Researcher: The target is a transglycosylase-like protein with an SLT domain, from Sphingomonadaceae.

Target sequence: MIGKRLSLATRLALMIAAMFSTEVEARPALNPQHEAIIGLCIRNAAFGRAWLERTLWGLRDQEAGWIGAEVPNTNGTQDLGPMQINSWWIPRLSAITGRPPEIVRVWLIRDACFNVQAARWIFLTELRANRNYWKAIGAYHSSTPWRQRNYAQAVSGKITARFQSN

Starting minibinder: MVLTDEELDELTGMKEVNEEFSDEKEEPSDSFKAYSYEELLSLKARIESGSEDAAALLSEYDFDSLEDFEEALAEAEAAQ

Predicted structure:
Amino acid sequence: MIGKRLSLATRLALMIAAMFSTEVEARPALNPQHEAIIGLCIRNAAFGRAWLERTLWGLRDQEAGWIGAEVPNTNGTQDLGPMQINSWWIPRLSAITGRPPEIVRVWLIRDACFNVQAARWIFLTELRANRNYWKAIGAYHSSTPWRQRNYAQAVSGKITARFQSN
Amino acid sequence: MVLTDEELDELTGMKEVNEEFSDEKEEPSDSFKAYSYEELLSLKARIESGSEDAAALLSEYDFDSLEDFEEALAEAEAAQ
């Protein structure tokens, strides 16, 4: 049974009260404290596996989500939080965590580490299904082959940009 | 107790996947790459010529349908 993350949820709740904005017309400016939190969540989710840490950063940089994000898609789903988790995954995440779908949705939006862990699980699920790293990257974004290829190329560029020298 | 990422991997069966795909990753291969606008235009010309089997061409280039190909071409054109 997965335990509740009380201290992080409490901090996020306080920040949510201050964030009434117009609907999703523009991304908010990057919040340095939130970027530090997301980075810690990525390192923790990778659990010492450098290839997975690079992968999660590539996905994060490509998706460019943020804590609190709810970005609508044309098909009636939404992309949620820092890793832009599609709401289509909520029933499966609900089954895995044993939590109601409405709680999982809130966690995806507000809990950066839960959001990153969900992205890790989704990617590894796709990796197991495809047995091909770059197809799994593409499948994180879309089931449509040409969209998968375009997405994988974009993520490859993000990984190179972040981890090349310095 | 909160499950660690290792415990979650074991519960969901992801440990074998992690071990199979170790730290060496290559860039996308030629067999899994995004086509350029010029490549898509070339494919369009071949499909429109009628000299080749359009369904076979779409399958060879890993498009599920003509509609998917047309969407890819439109997106590549818009990105010019």
């Amino acid at each position: 049974m997965i335990g509740k993350r009380l201290s992080l949820a409490t901090r996020l709740a306080l920040m949510i009260a201050a964030m009434f904005s117009t609907e999703v017309e523009a991304r908010p400016a990057l919040n340095p404290q939130h970027e530090a939190i997301i980075g810690l969540c990525i390192r923790n989710a990778a659990f010492g596996r450098a290839w997975l840490e690079r992968t999660l950063w590539g996905l994060r940089d490509q998706e460019a989500g943020w804590i609190g994000a709810e970005v609508p898609n044309t098909n009636g789903t939404q992309d949620l939080g820092p890793m832009q988790i599609n709401s289509w995954w909520i029933p499966r995440l609900s089954a895995i965590t044993g939590r109601p779908p409405e709680i999982v949705r809130v966690w995806l939006i507000r809990d950066a580490c839960f959001n990153v862990q969900a992205a890790r699980w989704i990617f590894l699920t796709e990796l197991r299904a495809n047995r091909n790293y770059w197809k799994a990257i593409g499948a994180y974004h879309s089931s449509t082959p040409w969209r998968q290829r375009n997405y994988a190329q974009a993520v490859s560029g993000k990984i190179t940009a972040r981890f090349q020298s310095n | 107790m909160v499950l660690t990422d290792e415990e979650l991997d074991e519960l969901t069966g992801m440990k074998e996947v992690n071990e199979e795909f170790s730290d060496e990753k290559e860039e996308p291969s030629d067999s899994f790459k995004a086509y350029s606008y010029e490549e898509l235009l070339s494919l369009k010309a071949r499909i429109e010529s009628g000299s080749e089997d359009a369904a076979a061409l779409l399958s060879e280039y890993d498009f599920d349908s003509l509609e998917d190909f047309e969407e890819a071409l439109a997106e590549a054109e818009a990105a010019q």

Modeller: Every structure and effect here comes from computational prediction, not measurement.

Researcher: The first mutant changes binder methionine 1 to valine, asparagine 18 to glycine and phenylalanine 63 to asparagine. Met1 has no steady partner, Asn18 touches target Leu124, and Phe63 touches target Trp146. Is this neutral for binding?

Modeller: No, it is predicted to be very detrimental. All three new residues only graze the target, and binder Asp62 loses its backbone hydrogen bond to target Arg149. Glycine may loosen its helix, while asparagine offers Trp146 less surface. The starting design remains our reference.

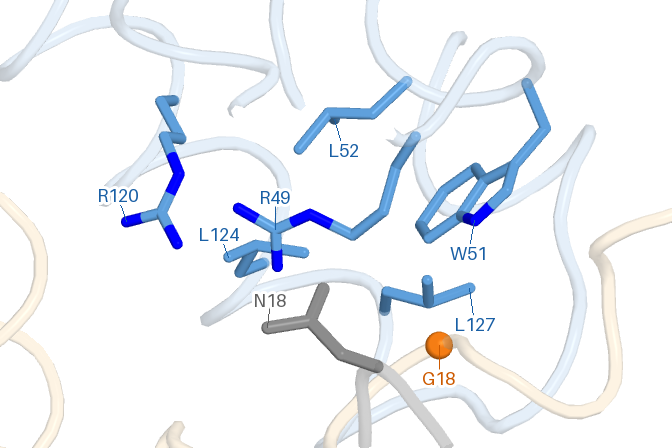
Asparagine 18 to glycine, with the old residue gray, the new one orange and target residues, including Trp51, Leu124 and Leu127, blue. Dashes in these pictures mark polar contacts in a single prediction; a bond that most other predictions lack is treated as absent in the text.

Researcher: Next come phenylalanine 21 to tyrosine and aspartate 23 to glutamate. Phe21 lies against target Leu127 and Arg131, and its backbone bonds to target Trp51, which Asp23 brushes. Is this a weaker binder?

Modeller: No, predicted binding is about unchanged, so neither swap is kept. Tyr21 retains the backbone bond and rests on Trp51 and Leu127. Both swaps largely preserve the original chemistry.

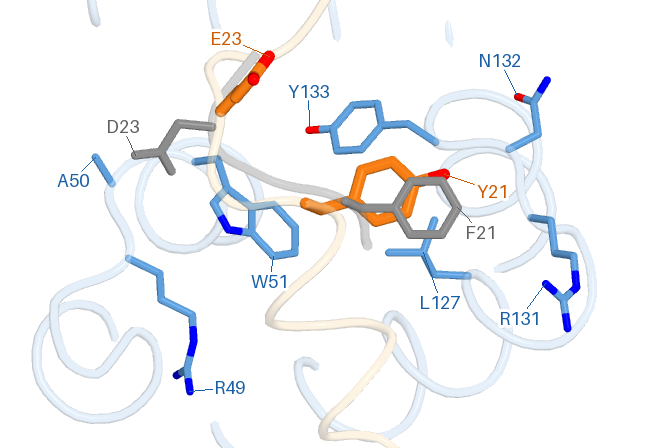
Phenylalanine 21 to tyrosine and aspartate 23 to glutamate, near target Trp51, Leu127 and Arg131.

Researcher: Binder Asp9 forms a salt bridge with target Arg120. Asp62 touches target Pro145 and holds target Arg149 by a salt bridge and a backbone bond. Rate aspartate 9 to asparagine with aspartate 62 to leucine as positive, negative or null.

Modeller: Strongly negative for predicted affinity, with no reliable placement of the binder. Removing two charges that pair with arginines is a plausible cause.

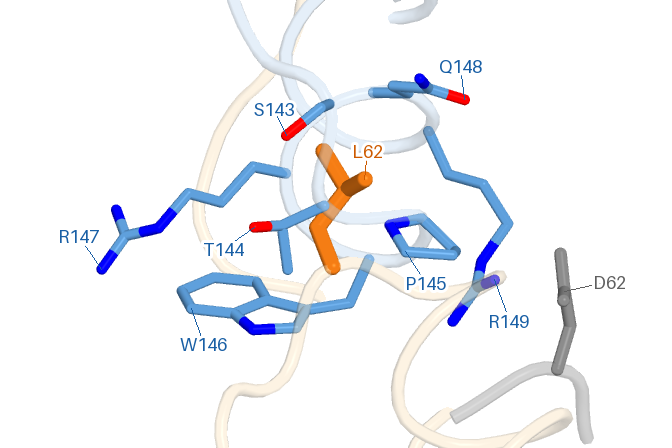
Aspartate 62 to leucine, overlaid on the reference pose near target Pro145 and Arg149.

Researcher: Is aspartate 9 to glutamine with proline 28 to isoleucine likely to hurt? Asp9 has that bridge, and Pro28 sits against target Trp134 and Ser156.

Modeller: No, the modelled interaction stays about the same, and the reference stands. Gln9 loses the bridge, while Ile28 additionally reaches target Ala152 and Gln153. Either the bridge is dispensable or the extra packing compensates.

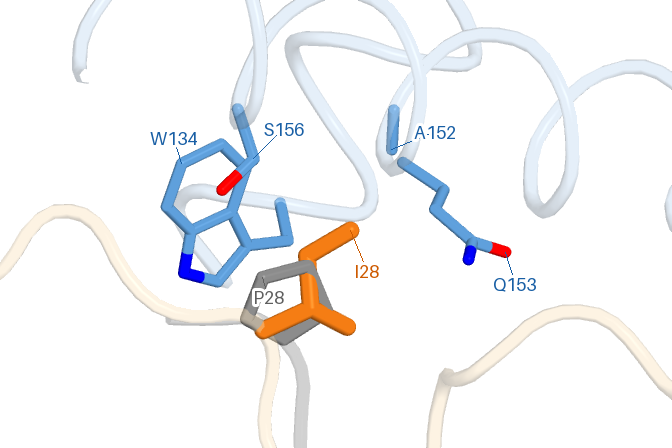
Proline 28 to isoleucine, with target Trp134, Ala152, Gln153 and Ser156.

Researcher: Binder loop residue Phe32 nestles among target Trp134, Lys135, Gln148, Arg149 and Ala152, and Phe63 meets target Trp146. Sort phenylalanine 32 to serine with phenylalanine 63 to leucine: stronger, weaker or no change.

Modeller: Much weaker in the prediction, with no dependable pose. Serine probably cannot fill the ring's space, though either swap could contribute.

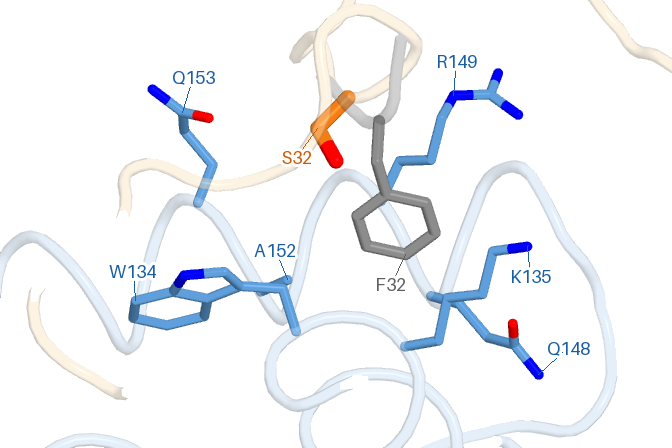
Phenylalanine 32 to serine, with target Trp134, Lys135 and Arg149.

Researcher: Take aspartate 9 to tyrosine, valine 17 to methionine and aspartate 23 to serine. On the target, Asp9 pairs with Arg120, Val17 touches Leu127 and Arg128, and Asp23 grazes Trp51. Is binding poorer, as my colleague thinks?

Modeller: No, computed binding is comparable, and nothing carries forward. Tyr9 leans on Arg120, Met17 keeps valine's partners, and Ser23 has no steady contact. The charge at position 9 again seems optional.

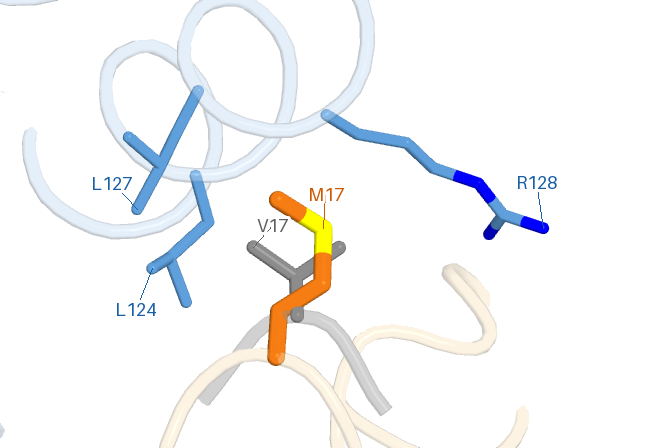
Valine 17 to methionine, with target Leu124, Leu127 and Arg128.

Researcher: Is aspartate 5 to glutamate with alanine 72 to leucine neutral? Asp5, in the binder's first helix, touches target Ala45 and Arg120 and hydrogen-bonds to Gln117. Ala72, in its fifth, touches target Trp146.

Modeller: No, it is predicted to be detrimental. Glu5 bridges to target Arg49 and Arg120, and Leu72 still meets Trp146, but binder Tyr61 and Asp62 lose their backbone bonds to target Arg149. Those losses may outweigh the new bridges.

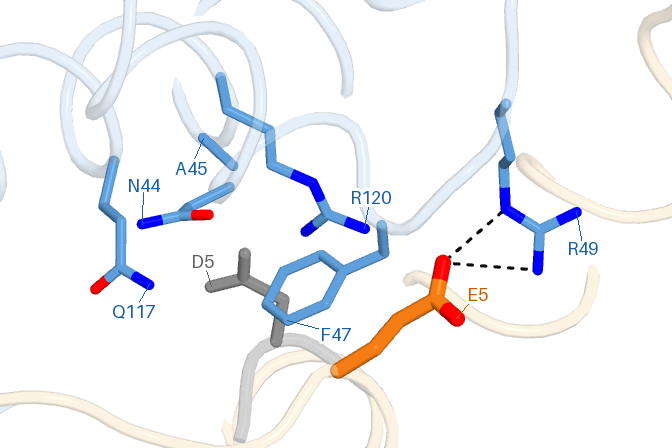
Aspartate 5 to glutamate, with target Phe47, Arg49 and Arg120.

Researcher: Do aspartate 9 to threonine, phenylalanine 21 to isoleucine and phenylalanine 63 to glutamate weaken the binder? The old target partners are Arg120 for Asp9, Trp51, Leu127 and Arg131 for Phe21, and Trp146 for Phe63.

Modeller: Yes, expected binding is far weaker, and the pose is uncertain. Since other mutants tolerate losing Asp9, I suspect the missing aromatic rings.

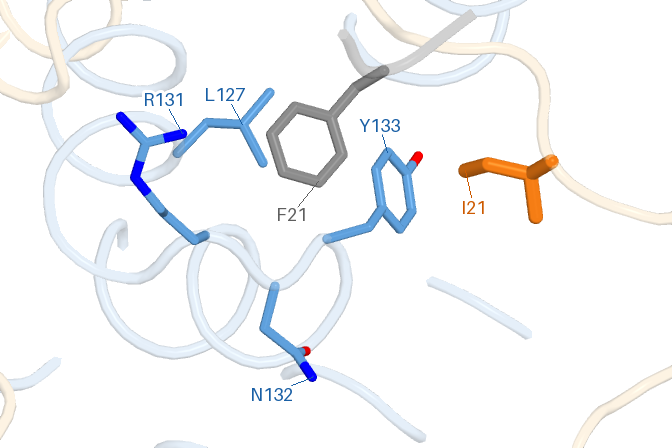
Phenylalanine 21 to isoleucine, overlaid on the reference pose near target Leu127 and Arg131.

Researcher: Rate aspartate 5 to leucine with alanine 72 to leucine for affinity. Again, Asp5 meets target Ala45, Gln117 and Arg120, and Ala72 meets target Trp146.

Modeller: Strongly negative, the prediction says. Leu5 keeps those neighbours without the hydrogen bond, and the same two backbone bonds to target Arg149 vanish. Only position 5 differs from the Glu5 mutant, so leucine seems less suited than glutamate to this arginine-rich patch.

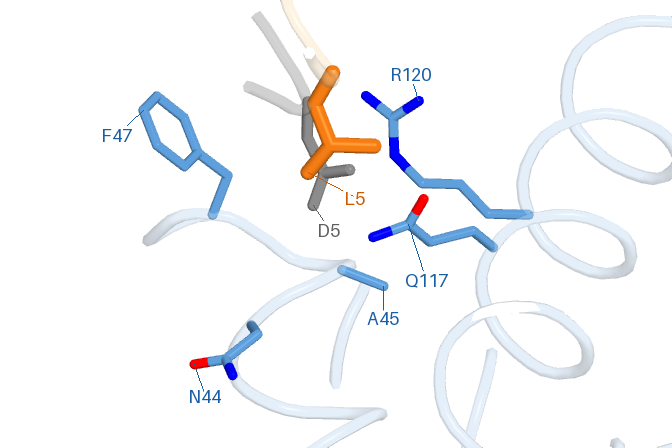
Aspartate 5 to leucine, with target Ala45, Gln117 and Arg120.

Researcher: Would lysine 33 to aspartate with glutamate 71 to glutamine hurt? Lys33's backbone bonds to target Arg149, while Glu71 touches target Trp146 and bridges to Arg147.

Modeller: Yes, it hurts the modelled interaction. Asp33 only skims Arg149, and Gln71 keeps Trp146 but loses the bridge. Binder Glu75 picks up Arg147, apparently without making up the difference.

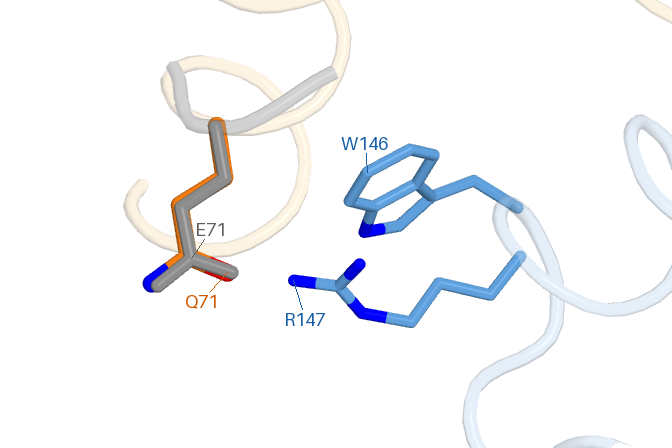
Glutamate 71 to glutamine, with target Trp146 and Arg147.

Researcher: Consider methionine 14 to glutamine, proline 28 to valine and alanine 72 to phenylalanine. On the target, Met14 contacts Trp121, Leu124, Thr125 and Arg128, Pro28 contacts Trp134 and Ser156, and Ala72 contacts Trp146. Stronger, weaker or no change?

Modeller: A much weaker predicted binder, with no trustworthy pose. Glutamine may be too polar for methionine's largely hydrophobic site, or Phe72 may crowd Trp146.

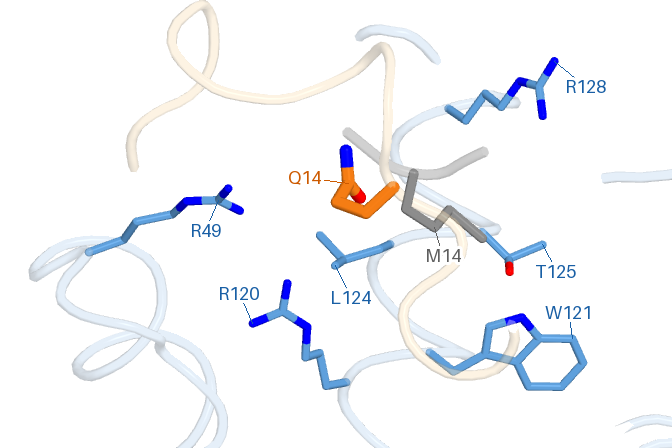
Methionine 14 to glutamine, with target Trp121, Leu124 and Thr125.

Researcher: My colleague expects poorer binding from alanine 34 to glycine with aspartate 62 to serine. Ala34 touches target Asn150 and Gln153, and Asp62 holds target Pro145 and Arg149. Do you agree?

Modeller: Yes, computed binding is far poorer, and the binder cannot be placed reliably. Both mutants lacking Asp62 behave this way, which points to its salt bridge, although glycine may also slacken the loop.

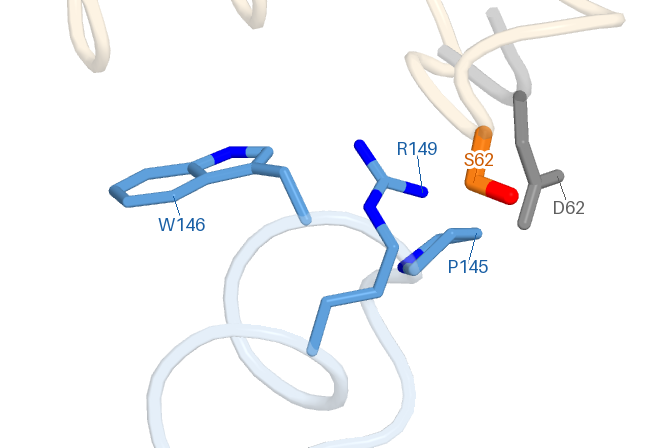
Aspartate 62 to serine, overlaid on the reference pose near target Pro145, Trp146 and Arg149.

Researcher: Is threonine 12 to aspartate with alanine 34 to phenylalanine neutral? Thr12 rests on target Ile96 and Trp121, with a backbone bond to Arg128. Ala34 meets target Asn150 and Gln153.

Modeller: No, it lowers predicted binding. Asp12 keeps only the backbone bond, and Phe34 lies against target Arg149, Ala152 and Gln153. A carboxylate probably suits the hydrophobic patch less than threonine's methyl does, but neither swap is isolated.

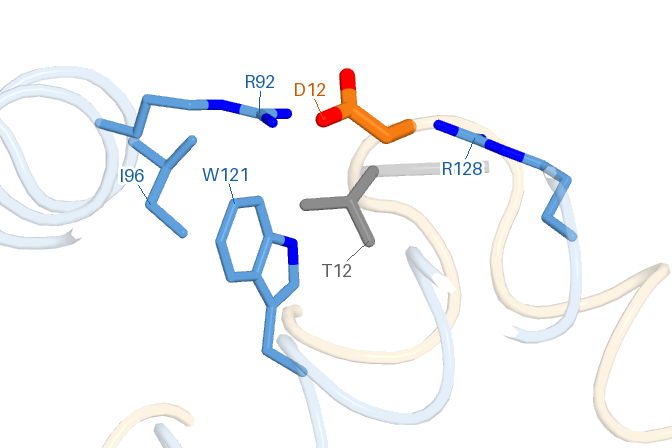
Threonine 12 to aspartate, with target Ile96, Trp121 and Arg128.

Researcher: Does aspartate 5 to serine with glutamate 26 to isoleucine make a weaker binder? Asp5 contacts target Ala45, Gln117 and Arg120, while Glu26, in a binder loop, grazes target Trp134.

Modeller: No, a stronger one by prediction, and it becomes the reference. The pose shifts, leaving Ser5 without a steady partner and setting Ile26 against target Trp51 and Tyr133. That hydrophobic packing could explain the gain, though the swaps come together.

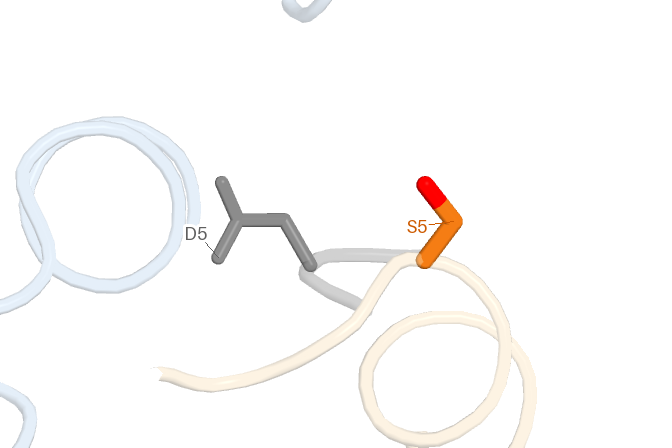
Aspartate 5 to serine, with the old binder overlaid on the new pose and no target residue near enough to draw.

Researcher: In this reference, Phe32 touches target Trp134 and Arg149. Ala34 touches target Arg149, Asn150 and Gln153, its backbone bonding to the last. Is phenylalanine 32 to glutamine with alanine 34 to tyrosine positive, negative or null?

Modeller: Strongly negative for expected affinity. Gln32 keeps only Arg149, and Tyr34 only Gln153. This loop probably needs a ring against Trp134 and may have little room at position 34.

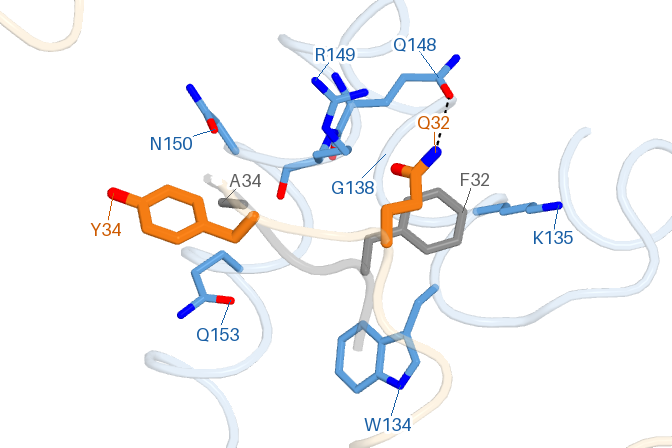
Phenylalanine 32 to glutamine and alanine 34 to tyrosine, with target Trp134, Arg149 and Gln153.

Researcher: Are asparagine 18 to leucine, phenylalanine 21 to tyrosine and alanine 74 to glutamate likely to hurt? Asn18 and Phe21 now both hydrogen-bond to target Arg49. Asn18 also touches target Arg120, Phe21 touches target Leu124, Leu127 and Arg128, and Ala74 has no steady partner.

Modeller: No, they are predicted to help, and all three join the reference. The pose shifts again, with Leu18 against target Arg49, Trp51 and Leu124. Tyr21 meets target Trp51 and Leu127 and hydrogen-bonds to the backbone of target Arg131 and Asn132, while Glu74 stays unengaged. Tyr21 brings no evident gain in the earlier mutant, so any benefit may depend on Leu18 or the altered pose.

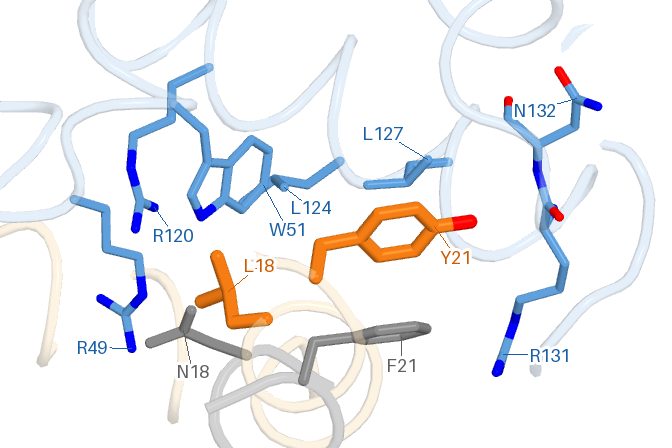
Phenylalanine 21 to tyrosine and asparagine 18 to leucine, with the old binder overlaid on the new pose near target Trp51, Leu124 and Arg131.

Researcher: Does valine 17 to tyrosine with glutamate 52 to serine bind more poorly, as my colleague suspects? Val17 touches target Leu127 and Arg128, and Glu52 has no steady contact.

Modeller: Yes, modelled binding is poorer, so both are dropped. Tyr17 keeps valine's partners, but binder Glu20 loses its bridge to target Arg131, and binder Tyr21 its bonds to target Trp51 and Arg131. The larger ring may displace its neighbours.

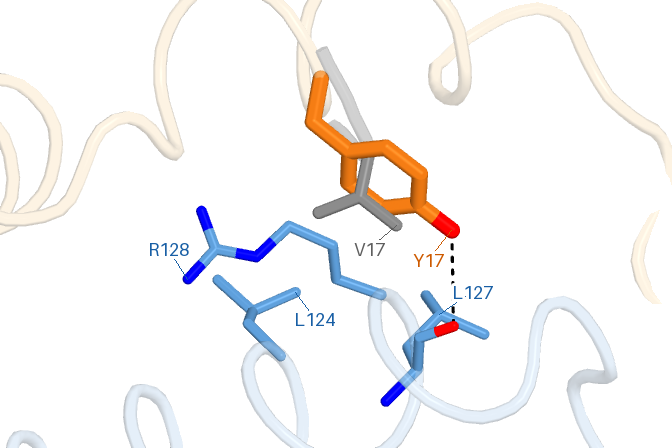
Valine 17 to tyrosine, with target Leu124, Leu127 and Arg128.

Researcher: Which design is best overall?

Modeller: The one carrying Ser5, Leu18, Tyr21, Ile26 and Glu74. It is predicted to bind far better than the start, with a confidently modelled interface.

Its sequence: MVLTSEELDELTGMKEVLEEYSDEKIEPSDSFKAYSYEELLSLKARIESGSEDAAALLSEYDFDSLEDFEEALEEAEAAQ

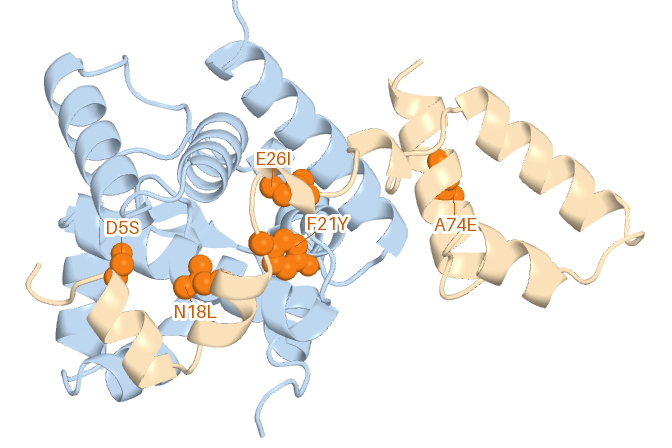
The final complex, with the target pale blue, the binder pale orange and side chains that differ from the start as orange spheres.

Researcher: What does this target want from a binder?

Modeller: The predictions favor hydrophobic binder residues Met14, Val17, Leu18 and Ile26 along target Trp51, Leu124, Leu127 and Tyr133, with Tyr21 adding a ring and hydrogen bonds. They also favor keeping binder Thr12 beside target Ile96 and Trp121, aromatic Phe32 and Phe63 against target Trp134 and Trp146 respectively, and acidic Asp62 paired with target Arg149. Binder positions 9 and 23 look more forgiving.

Every mutant combines swaps, so these individual roles are inferences. With that caution, the predictions favor avoiding polar replacements at binder positions 14, 32 and 63, leucine at 5, loss of the charge at 62, and bulky rings at 17 or larger side chains at 34 and 72.